# Reading Mutations at a Helical Binder Interface

The target is a plasmid stabilization system protein of the RelE/ParE family from Lactobacillaceae.

Target sequence: MTSEKYQIRFKGAAKQDITSLYNYLKQQFGSQVAHQKVNDLQDSISKLSNLSGLGRDASELSEVLTGYHYLHLTKNTVFYQILSNESRVEILRIYSNRMDVLEHLLSDFTDYDHNE

Starting binder sequence: MSIVEKLKEEISKLLKILEKMFSKLDEEDREEAEEGIELYEKIKEIFEKIKNKNPNKITLQILIIILLEIIEEVEELQ

Backbone model:
């Protein structure tokens, strides 16, 4: 394959998403299943180093999302950005369903507003 | 206009579009769109908390993606 090879970088929020997913899976199914599922997810994400366009181009939804992609995997969605000039894919968020990510986003802002 | 303010403006427009779309649904279609309505209501709640602040653009972009997906889903009911 002659396609460009990109470095994969997980942003802080995506790292927290992986930790949250692991903890959820461990609680529900035990540590062995949680490790396997997180490894499978990370293996799938690693394919973006050679197939950075594998996800849907978000500009198809709206021009304001130009440069962003999202990849629907079996149990997760991966939101990422392709930085072609830097040969890098940045993993921005990982979520299992839309309500879960919204509840996390709401919790983050509620914590800010707690002391206001 | 900053990119964050541009994204906020887009969210406001999409929320208005969905409000109109949902108001035109009959009872059967509203039941079928129940998940979309719940997501829409949650996004309205989040947006009210952040619209006078400076949230990171990734948060706003995820909200926009979800709103656009809901619009696509509701259009398929029609």
């Amino acid at each position: 394959m002659t396609s460009e090879k990109y470095q994969i970088r997980f942003k802080g929020a995506a790292k927290q998403d992986i930790t949250s997913l692991y903890n959820y899976l461990k609680q529900q199914f035990g540590s062995q299943v949680a490790h396997q599922k997180v490894n499978d997810l990370q293996d799938s994400i690693s394919k973006l180093s050679n197939l950075s366009g594998l996800g849907r181009d978000a500009s198809e939804l709206s021009e304001v999302l130009t440069g962003y992609h999202y990849l629907h995997l079996t149990k997760n969605t991966v939101f990422y950005q392709i930085l072609s000039n830097e040969s890098r894919v940045e993993i921005l968020r990982i979520y299992s369903n839309r309500m879960d990510v919204l509840e996390h986003l709401l919790s983050d802002f509620t914590d800010y507003d707690h002391n206001e | 206009m900053s990119i964050v303010e541009k994204l906020k403006e887009e969210i406001s427009k999409l929320l208005k579009i969905l409000e109109k779309m949902f108001s035109k649904l009959d009872e059967e279609d509203r039941e079928e769109a129940e998940e979309g309505i719940e997501l829409y209501e949650k996004i309205k709640e989040i947006f009210e908390k952040i619209k006078n602040k400076n949230p990171n653009k990734i948060t706003l972009q995820i909200l926009i993606i979800i709103l656009l997906e809901i619009i696509e889903e509701v259009e398929e009911l029609q």

Every structure and every binding effect below is computed, not measured, and any of them may turn out to be wrong.

## 1. Glu19Lys, Leu39Glu and Thr59Ile

The first design changes the binder at three places: Glu19Lys in helix 1, Leu39Glu in helix 2 and Thr59Ile in helix 3. Together they are predicted to strongly destabilize the complex. In the starting design, which is the first baseline, Leu39 lies against target Arg98, Met99 and Leu102, and Thr59 meets target Leu105. Glu19 has no lasting contact. The model of the new design settles on no reliable docking, so its contacts cannot be read. One likely cost is Glu39, which brings a charge to the greasy surface of Met99 and Leu102, but the three mutations are not separated. The baseline stays.

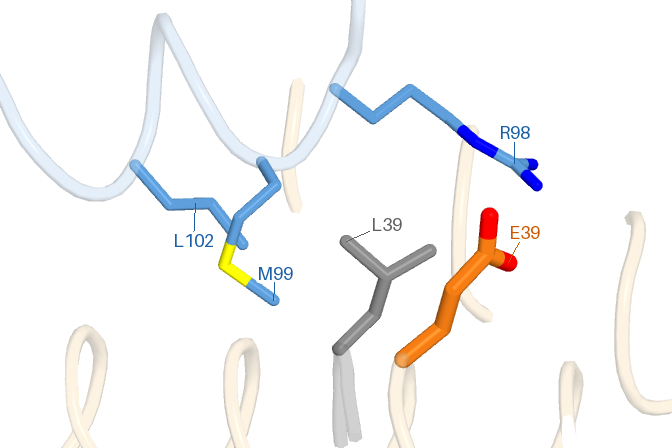
Leu39Glu, with the old side chain in gray, the new one in orange and target Arg98, Met99 and Leu102 in blue; the variant is laid onto the earlier design's pose. The close-ups each come from a single predicted structure, whose polar contacts are dashed; the discussion ignores those that don't recur across predictions.

## 2. Ile58Asp

This design makes one mutation, Ile58Asp, at the start of binder helix 3. It is predicted to be deleterious. Ile58 rests on target Phe79 and Leu92. Asp58 gives up Phe79, keeps Leu92, and adds a salt bridge with target Lys11 and a hydrogen bond to target Tyr68. Nearby, binder Ile65 also reaches target Ala58. So a greasy contact is traded for polar ones, and the contacts alone do not say why the balance comes out unfavorable. The baseline is unchanged.

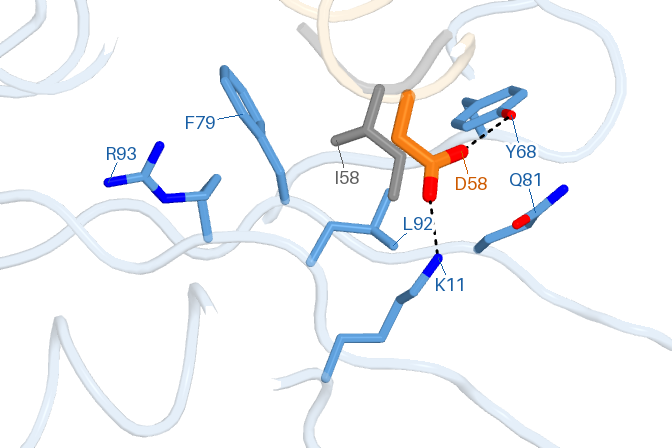
Ile58Asp, shown with target Lys11, Tyr68, Phe79, Gln81, Leu92 and Arg93.

## 3. Glu45Asp, Ile64Gln and Glu73Gln

Here Glu45Asp in helix 2 joins Ile64Gln and Glu73Gln in helix 3. The set is predicted to be highly deleterious. In the baseline, Glu45 lies along target Leu106, Ile64 covers target Val64 and Leu65, and Glu73 forms a salt bridge with target Arg98. The new design has no trustworthy docked position, so none of these contacts can be followed. A plausible reason is that Gln64 offers a polar side chain to a greasy patch, though the loss of charge at position 73 could matter as well. The baseline stays as it was.

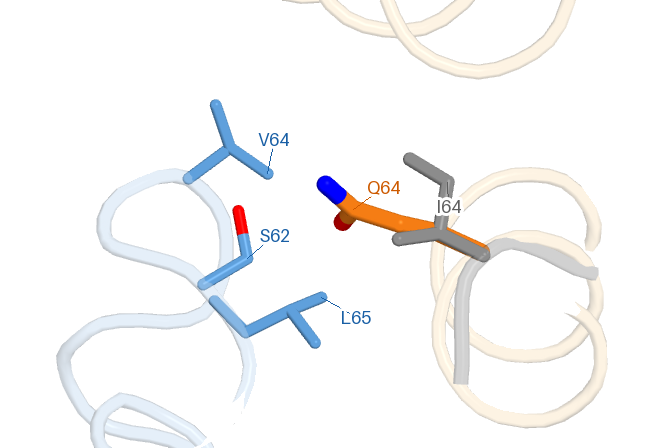
Ile64Gln, laid onto the earlier design's pose, with target Ser62, Val64 and Leu65.

## 4. Glu38Arg, Ile62Leu and Leu68Tyr

Three mutations arrive together: Glu38Arg in helix 2, and Ile62Leu and Leu68Tyr in helix 3. The design is predicted to stabilize the complex and becomes the new baseline. Position 38 only grazes target Met99 before and after. Ile62 touches target Phe79, Arg93 and Val101, whereas Leu62 touches Tyr95 and Val101. Leu68 sits on target Leu61; Tyr68 keeps that contact, adds Ser62, and its side chain hydrogen-bonds to the backbone of Leu61. Binder Ile65 loses target Leu65. Tyrosine can both cover a greasy neighbor and hydrogen-bond, which may help, but no single mutation can take the credit.

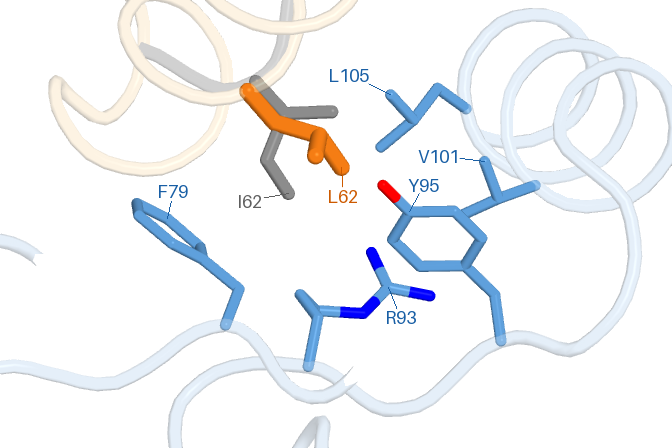
Ile62Leu, with target Phe79, Arg93, Tyr95, Val101 and Leu105.

## 5. Arg38Phe, Lys42Arg and Leu62Gln

The next design combines Arg38Phe and Lys42Arg in helix 2 with Leu62Gln in helix 3. It is predicted to be strongly destabilizing. Phe38 makes a fuller contact with target Met99 than Arg38 does. Arg42 stays on target Leu102 and Leu106 but loses Met99. Leu62 gives way to a glutamine that leaves target Tyr95 and Val101 and meets Arg93 instead. The polar Gln62 probably suits this partly greasy site less well than leucine, yet the mutations come as a group. The baseline holds.

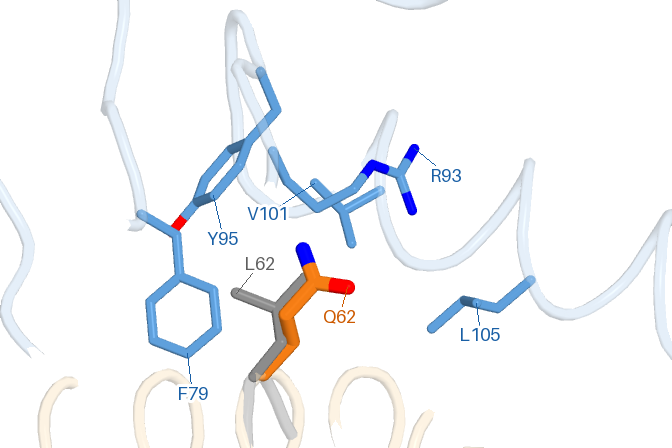
Leu62Gln, with target Phe79, Arg93, Tyr95, Val101 and Leu105.

## 6. Leu7Val, Leu62Glu and Glu73Asp

This design carries Leu7Val in helix 1, with Leu62Glu and Glu73Asp in helix 3. The prediction is a large loss of stability for the complex. Val7 still covers target Val64, and Asp73 still pairs with target Arg98. Glu62 touches target Arg93, Tyr95 and Val101 and hydrogen-bonds to His104. Elsewhere, binder Ile46 and Ile50 gain target Leu105 and Lys53 gains Phe109, while Glu35 loses its salt bridge with Arg98, Gln61 its hydrogen bond to Tyr68, and Ile66 its contact with Leu102. A charge placed beside Val101 may be part of the cost. The baseline is kept.

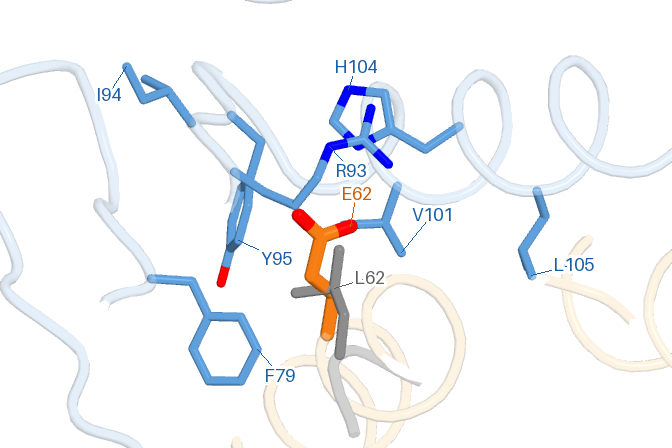
Leu62Glu, with target Phe79, Arg93, Ile94, Tyr95, Val101, His104 and Leu105.

## 7. Leu39Phe, Ile58Trp and Ile66Ser

Leu39Phe in helix 2 is tried with Ile58Trp and Ile66Ser in helix 3. As a set, they are predicted to be highly deleterious. In the baseline, Leu39 covers target Arg98, Met99 and Leu102, Ile58 covers Phe79 and Leu92, and Ile66 covers Arg98 and Leu102. No dependable placement emerges for the new design, so the fate of each contact is unknown. Ser66 is small and polar where isoleucine meets Leu102, a likely weakness, but the two aromatic mutations could also contribute. The baseline does not change.

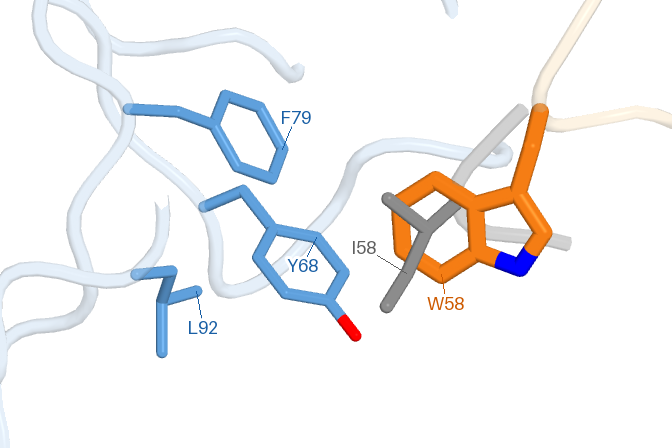
Ile58Trp, with target Tyr68, Phe79 and Leu92.

## 8. Leu39Ile, Ile50Leu and Leu62Phe

These mutations exchange one greasy side chain for another: Leu39Ile and Ile50Leu in helix 2, and Leu62Phe in helix 3. The design is nevertheless predicted to strongly destabilize the complex. Ile39 loses target Met99, and Leu50 stays on Phe109. Phe62 keeps Tyr95 and Val101 and adds Phe79 and Leu105. Binder Lys42 gains a salt bridge with target Glu103, and the Gln61 side chain hydrogen-bonds to the backbone of Val64. Against this, Lys53 loses its salt bridge with Asp113, Ile58 loses Phe79 and Thr59 loses Leu105. The bulk of Phe62 may disturb its neighbors. The baseline remains.

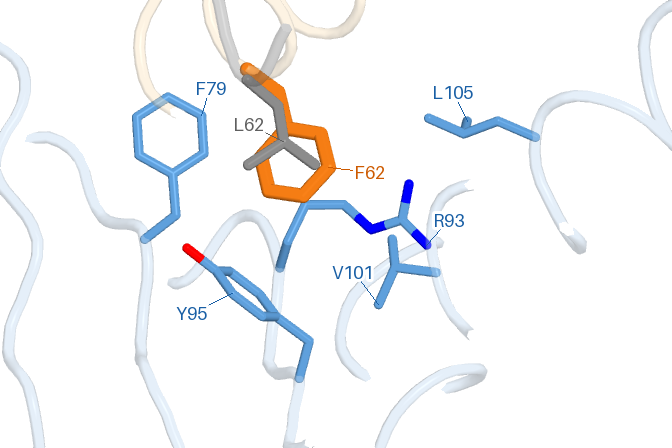
Leu62Phe, with target Phe79, Arg93, Tyr95, Val101 and Leu105.

## 9. Ile66Asn

Only one residue changes here: Ile66Asn, in helix 3. The mutation is predicted to be severely deleterious. Ile66 lies against target Arg98 and Leu102, but Asn66 leaves both and just brushes Tyr95. Binder Ile65 gains target Leu61, while Lys53 loses its salt bridge with Asp113 and Gln61 its hydrogen bond to Tyr68. The likely reason is simple: a polar amide cannot replace the greasy contact that isoleucine makes with Leu102. Because the mutation is made alone, the outcome belongs to position 66. The baseline stands.

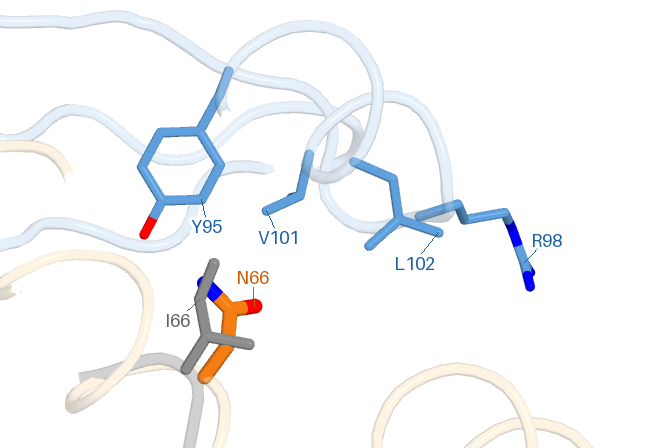
Ile66Asn, with target Tyr95, Arg98, Val101 and Leu102.

## 10. Lys53Met, Glu72Arg and Glu73Asp

This design alters charged residues, with Lys53Met in the loop before helix 3 and Glu72Arg and Glu73Asp within that helix. It is predicted to be deleterious. Lys53 gives up a salt bridge with target Asp113, and Met53 covers Phe109 instead, as binder Pro55 now does too. Glu72 pairs with target Arg56 in the baseline; Arg72 sets a like charge close to it. Asp73 keeps the salt bridge with Arg98. Repulsion between Arg72 and Arg56 is a reasonable suspect, though the trio leaves it unproven. The baseline is retained.

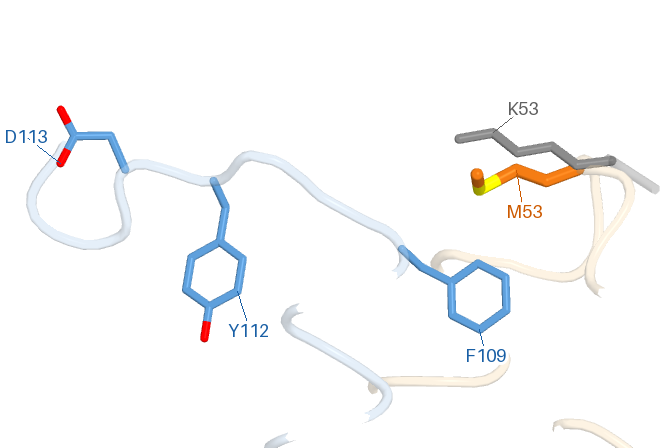
Lys53Met, with target Phe109, Tyr112 and Asp113.

## 11. Glu10Arg, Ile43Met and Leu63Ile

One mutation falls in each helix: Glu10Arg, Ile43Met and Leu63Ile. The combination is predicted to be strongly destabilizing, and the binder docks in a different pose. Glu10 had hydrogen-bonded to target Ser62 and touched Val64; the Arg10 side chain hydrogen-bonds to the backbone of Leu106 and lies near Leu106 and Phe109. Residue 43 moves from target Leu102 to Val64 and Leu65. Ile63 loses the faint contacts Leu63 had with Leu102 and Leu105. With the whole binder moved, comparing contacts residue by residue explains little. The baseline stays in place.

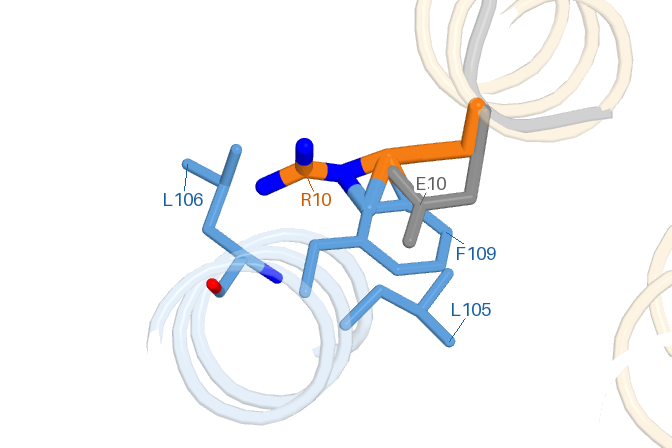
Glu10Arg, with the old binder laid onto the new pose and target Leu105, Leu106 and Phe109 drawn.

## 12. Glu35Asn

A single mutation in helix 2, Glu35Asn, removes a negative charge. It is predicted to be neutral. Glu35 forms a salt bridge with target Arg98, while Asn35 finds no lasting partner. Binder Pro55 and Thr59 gain target Phe109, and Tyr68 loses its hydrogen bond to the backbone of Leu61. Binder Glu69 and Glu73 also pair with Arg98, which may be why losing one acidic partner costs so little. With no predicted gain, the baseline is not replaced.

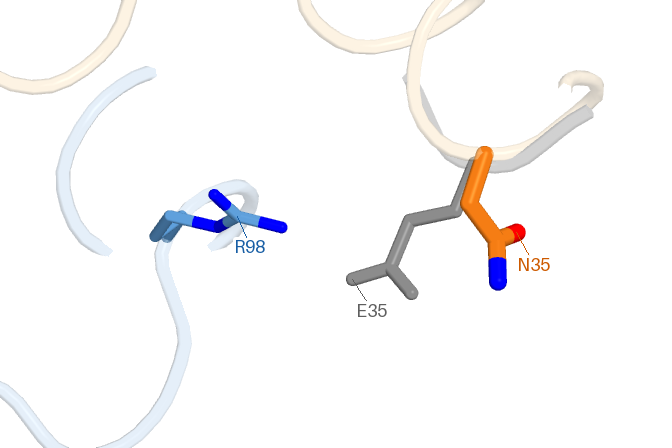
Glu35Asn, with target Arg98.

## 13. Leu7Gly, Glu10Ile and Glu72Gln

Two mutations sit in helix 1, Leu7Gly and Glu10Ile, and one in helix 3, Glu72Gln. Together they are predicted to make almost no difference. Gly7 no longer reaches target Val64, but Ile10 still does, though without Glu10's hydrogen bond to Ser62. Gln72 loses the salt bridge with Arg56. Binder Lys6 pairs with target Glu63 and touches Val64, and Pro55 gains Phe109. Lys53 loses Asp113, Gln61 its hydrogen bond to Tyr68, and Ile64 its contact with Leu65. Ile10 may partly make up for the missing side chain at position 7. The baseline is left as it is.

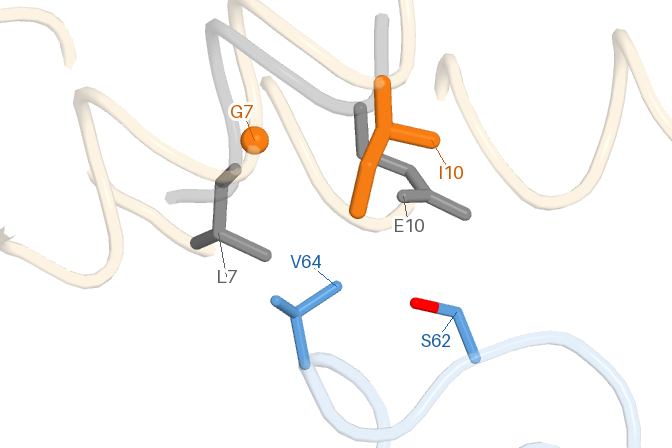
Glu10Ile and Leu7Gly, with target Ser62 and Val64.

## 14. Ile64Val, Ile65Asn and Tyr68Ser

All three mutations fall in helix 3: Ile64Val, Ile65Asn and Tyr68Ser. The design is predicted to be highly deleterious. In the baseline, Ile64 touches target Leu65, Ile65 lies on Tyr70 and Phe79, and Tyr68 covers Leu61 and Ser62 while hydrogen-bonding to the backbone of Leu61. The new model gives no docking that can be relied on. Asn65 probably hurts by facing aromatic rings with a polar amide, but the smaller Ser68 may matter too. The baseline persists.

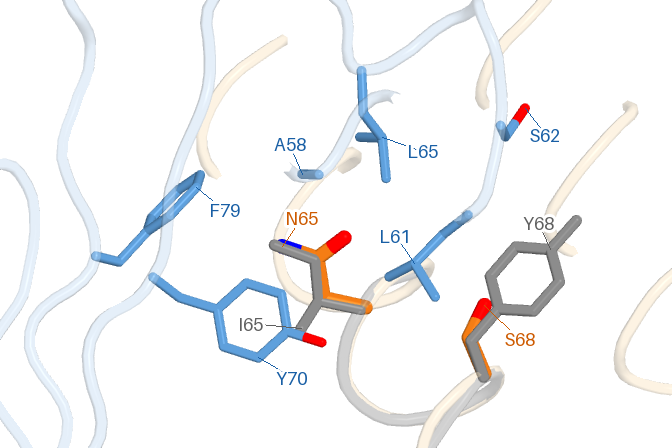
Ile65Asn and Tyr68Ser, laid onto the earlier design's pose, with target Ala58, Leu61, Ser62, Leu65, Tyr70 and Phe79.

## 15. Leu63Trp

This design tests one large aromatic residue in helix 3, Leu63Trp. The mutation is predicted to destabilize the complex. Leu63 only skims target Leu102 and Leu105, and Trp63 only skims Leu106 and Phe109, but the pose shifts around it. Binder Glu35 trades its salt bridge with Arg98 for an awkward place near Asp100, a like charge. Arg38 gains a salt bridge with Glu103, Leu39 swaps Arg98 for Glu103, and Lys42 loses Met99. The size of tryptophan is the probable cause of the shift. The baseline survives.

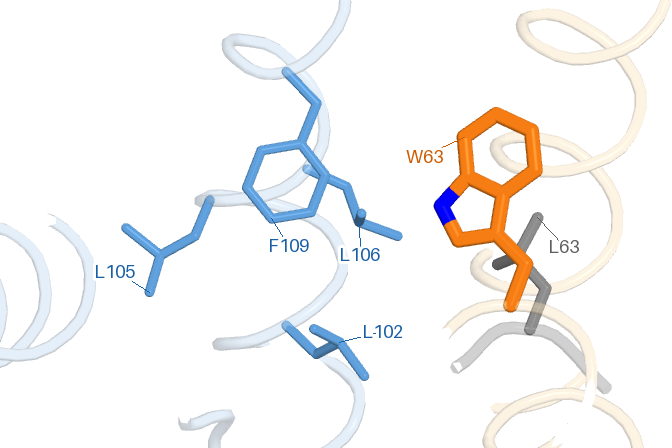
Leu63Trp, with target Leu102, Leu105, Leu106 and Phe109.

## 16. Glu35His, Leu39Ile and Ile58Val

Helix 2 takes Glu35His and Leu39Ile, and helix 3 takes Ile58Val. The net effect is predicted to be neutral. His35 merely grazes target Arg98 in place of a salt bridge, and Ile39 keeps Arg98 but loses Met99 and Leu102. Val58 holds on to both Phe79 and Leu92, as might be expected of a smaller but still greasy side chain. Binder Lys42 gains a salt bridge with Glu103, and Ile65 gains Ala58 and Leu65. These gains may offset the losses, and the baseline stays.

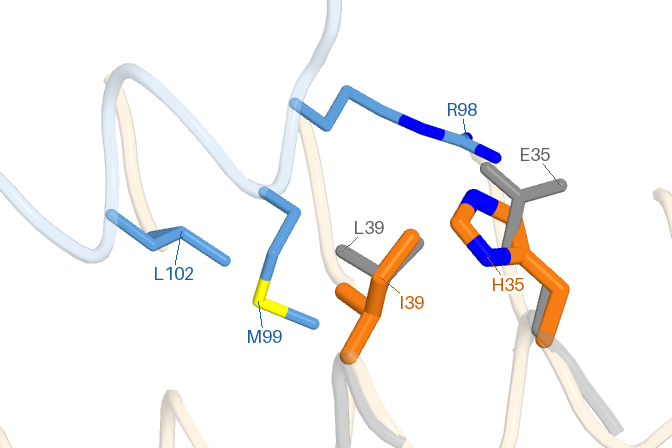
Leu39Ile and Glu35His, with target Arg98, Met99 and Leu102.

## 17. Ile58Asp

Ile58Asp returns, now on a baseline that carries Arg38, Leu62 and Tyr68. This time it is predicted to be beneficial, and the design becomes the new baseline. Asp58 again leaves target Phe79, keeps Leu92, pairs with Lys11 and hydrogen-bonds to Tyr68. Binder Ile65 gains Ala58 and Leu65. The Gln61 side chain drops its hydrogen bond to Tyr68 for one to the backbone of Val64, while Glu10 and Tyr68 lose theirs to Ser62 and Leu61. The contacts at position 58 match those of the first attempt, so they do not explain the reversal; the changed background may, or the prediction may simply be uncertain.

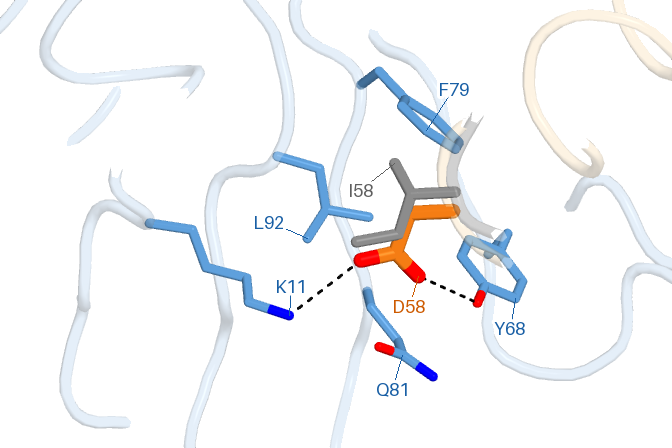
Ile58Asp, with target Lys11, Tyr68, Phe79, Gln81 and Leu92.

## 18. Leu39Ala, Gln61Ala and Ile70Val

Three side chains are trimmed: Leu39Ala in helix 2, and Gln61Ala and Ile70Val in helix 3. The design is predicted to stabilize the complex and replaces the baseline. Ala39 only lightly meets target Arg98, Met99 and Leu102. Ala61 keeps Tyr68 but loses Leu65 and the hydrogen bond to the backbone of Val64. Val70 brushes Arg98. Binder Glu10 regains its hydrogen bond to Ser62, Arg38 settles on Met99 and Lys42 adds Leu106, while Leu62 loses Val101 and Ile65 loses Leu65. The contacts give no clear reason for the gain, and the three mutations are not separated.

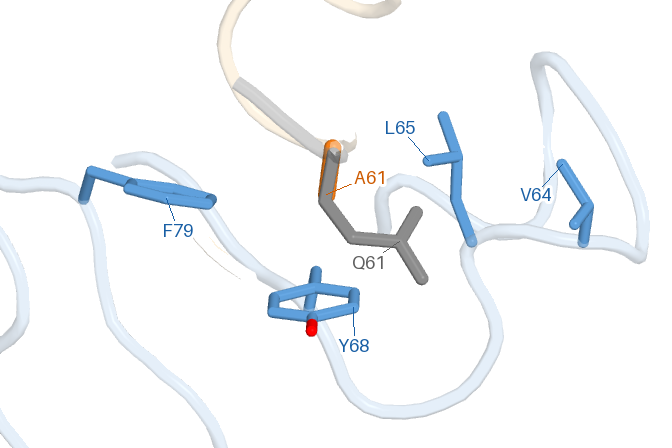
Gln61Ala, with target Val64, Leu65, Tyr68 and Phe79.

## 19. Ile43Phe

The mutation is Ile43Phe, in helix 2. It is predicted to be deleterious. Phe43 still covers target Leu102, just as Ile43 does, and binder Pro55 and Leu63 gain Phe109 and Leu105. However, Arg38 and Lys42 both lose Met99, and Ile66 loses Leu102. The larger ring may push these neighbors out of place. The baseline is not replaced.

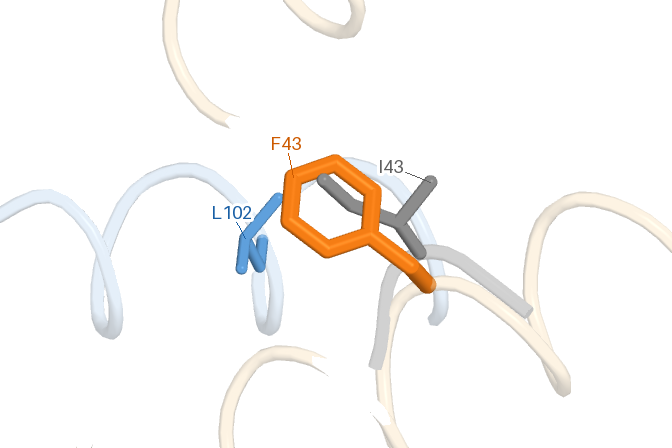
Ile43Phe, with target Leu102.

## The best design

The best design overall is the one from section 18. It carries Arg38, Ala39, Asp58, Ala61, Leu62, Tyr68 and Val70, and is predicted to bind far better than the starting design.

Final binder sequence: MSIVEKLKEEISKLLKILEKMFSKLDEEDREEAEEGIRAYEKIKEIFEKIKNKNPNKDTLALLIIILYEVIEEVEELQ

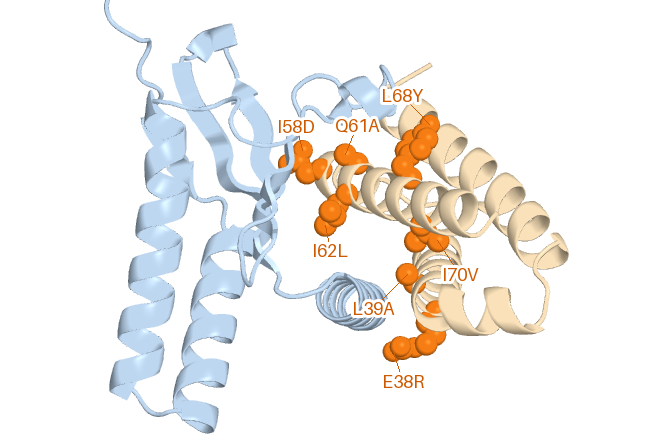
The whole final complex, with the target in pale blue, the binder in pale orange and the side chains that differ from the start as orange spheres.

## What this target wants from a binder

The predictions favor a greasy core on helices 2 and 3, framed by charge. The clearest lesson is at position 66: isoleucine belongs against target Leu102, and asparagine alone is very costly. Position 43 prefers isoleucine to the bulkier phenylalanine, and position 63 prefers leucine to tryptophan.

Other lessons rest on grouped mutations and are less certain. Position 62 seems to want leucine, since glutamine, glutamate and phenylalanine all appear in failing sets. Positions 64 and 65 look best kept as isoleucine, facing target Leu65, Tyr70 and Phe79. Tyrosine at 68 appears in the successful designs and suits target Leu61 and Ser62. Position 39 tolerates a small alanine in the best design, so a large side chain is not required there.

For charge, the predictions favor acidic residues near target Arg98, but not every one is essential: Glu35 can go, while Glu69 and Glu73 remain in the best design. A positive charge at 72, near target Arg56, is best avoided. Asp58 can pair with target Lys11 or hydrogen-bond to Tyr68, but its value appears to depend on the rest of the binder.

Above all, adding contacts is not the same as improving a design. Here the predictions more often penalize polar groups in the greasy core, and bulk that disturbs its neighbors, than the trimming of a side chain.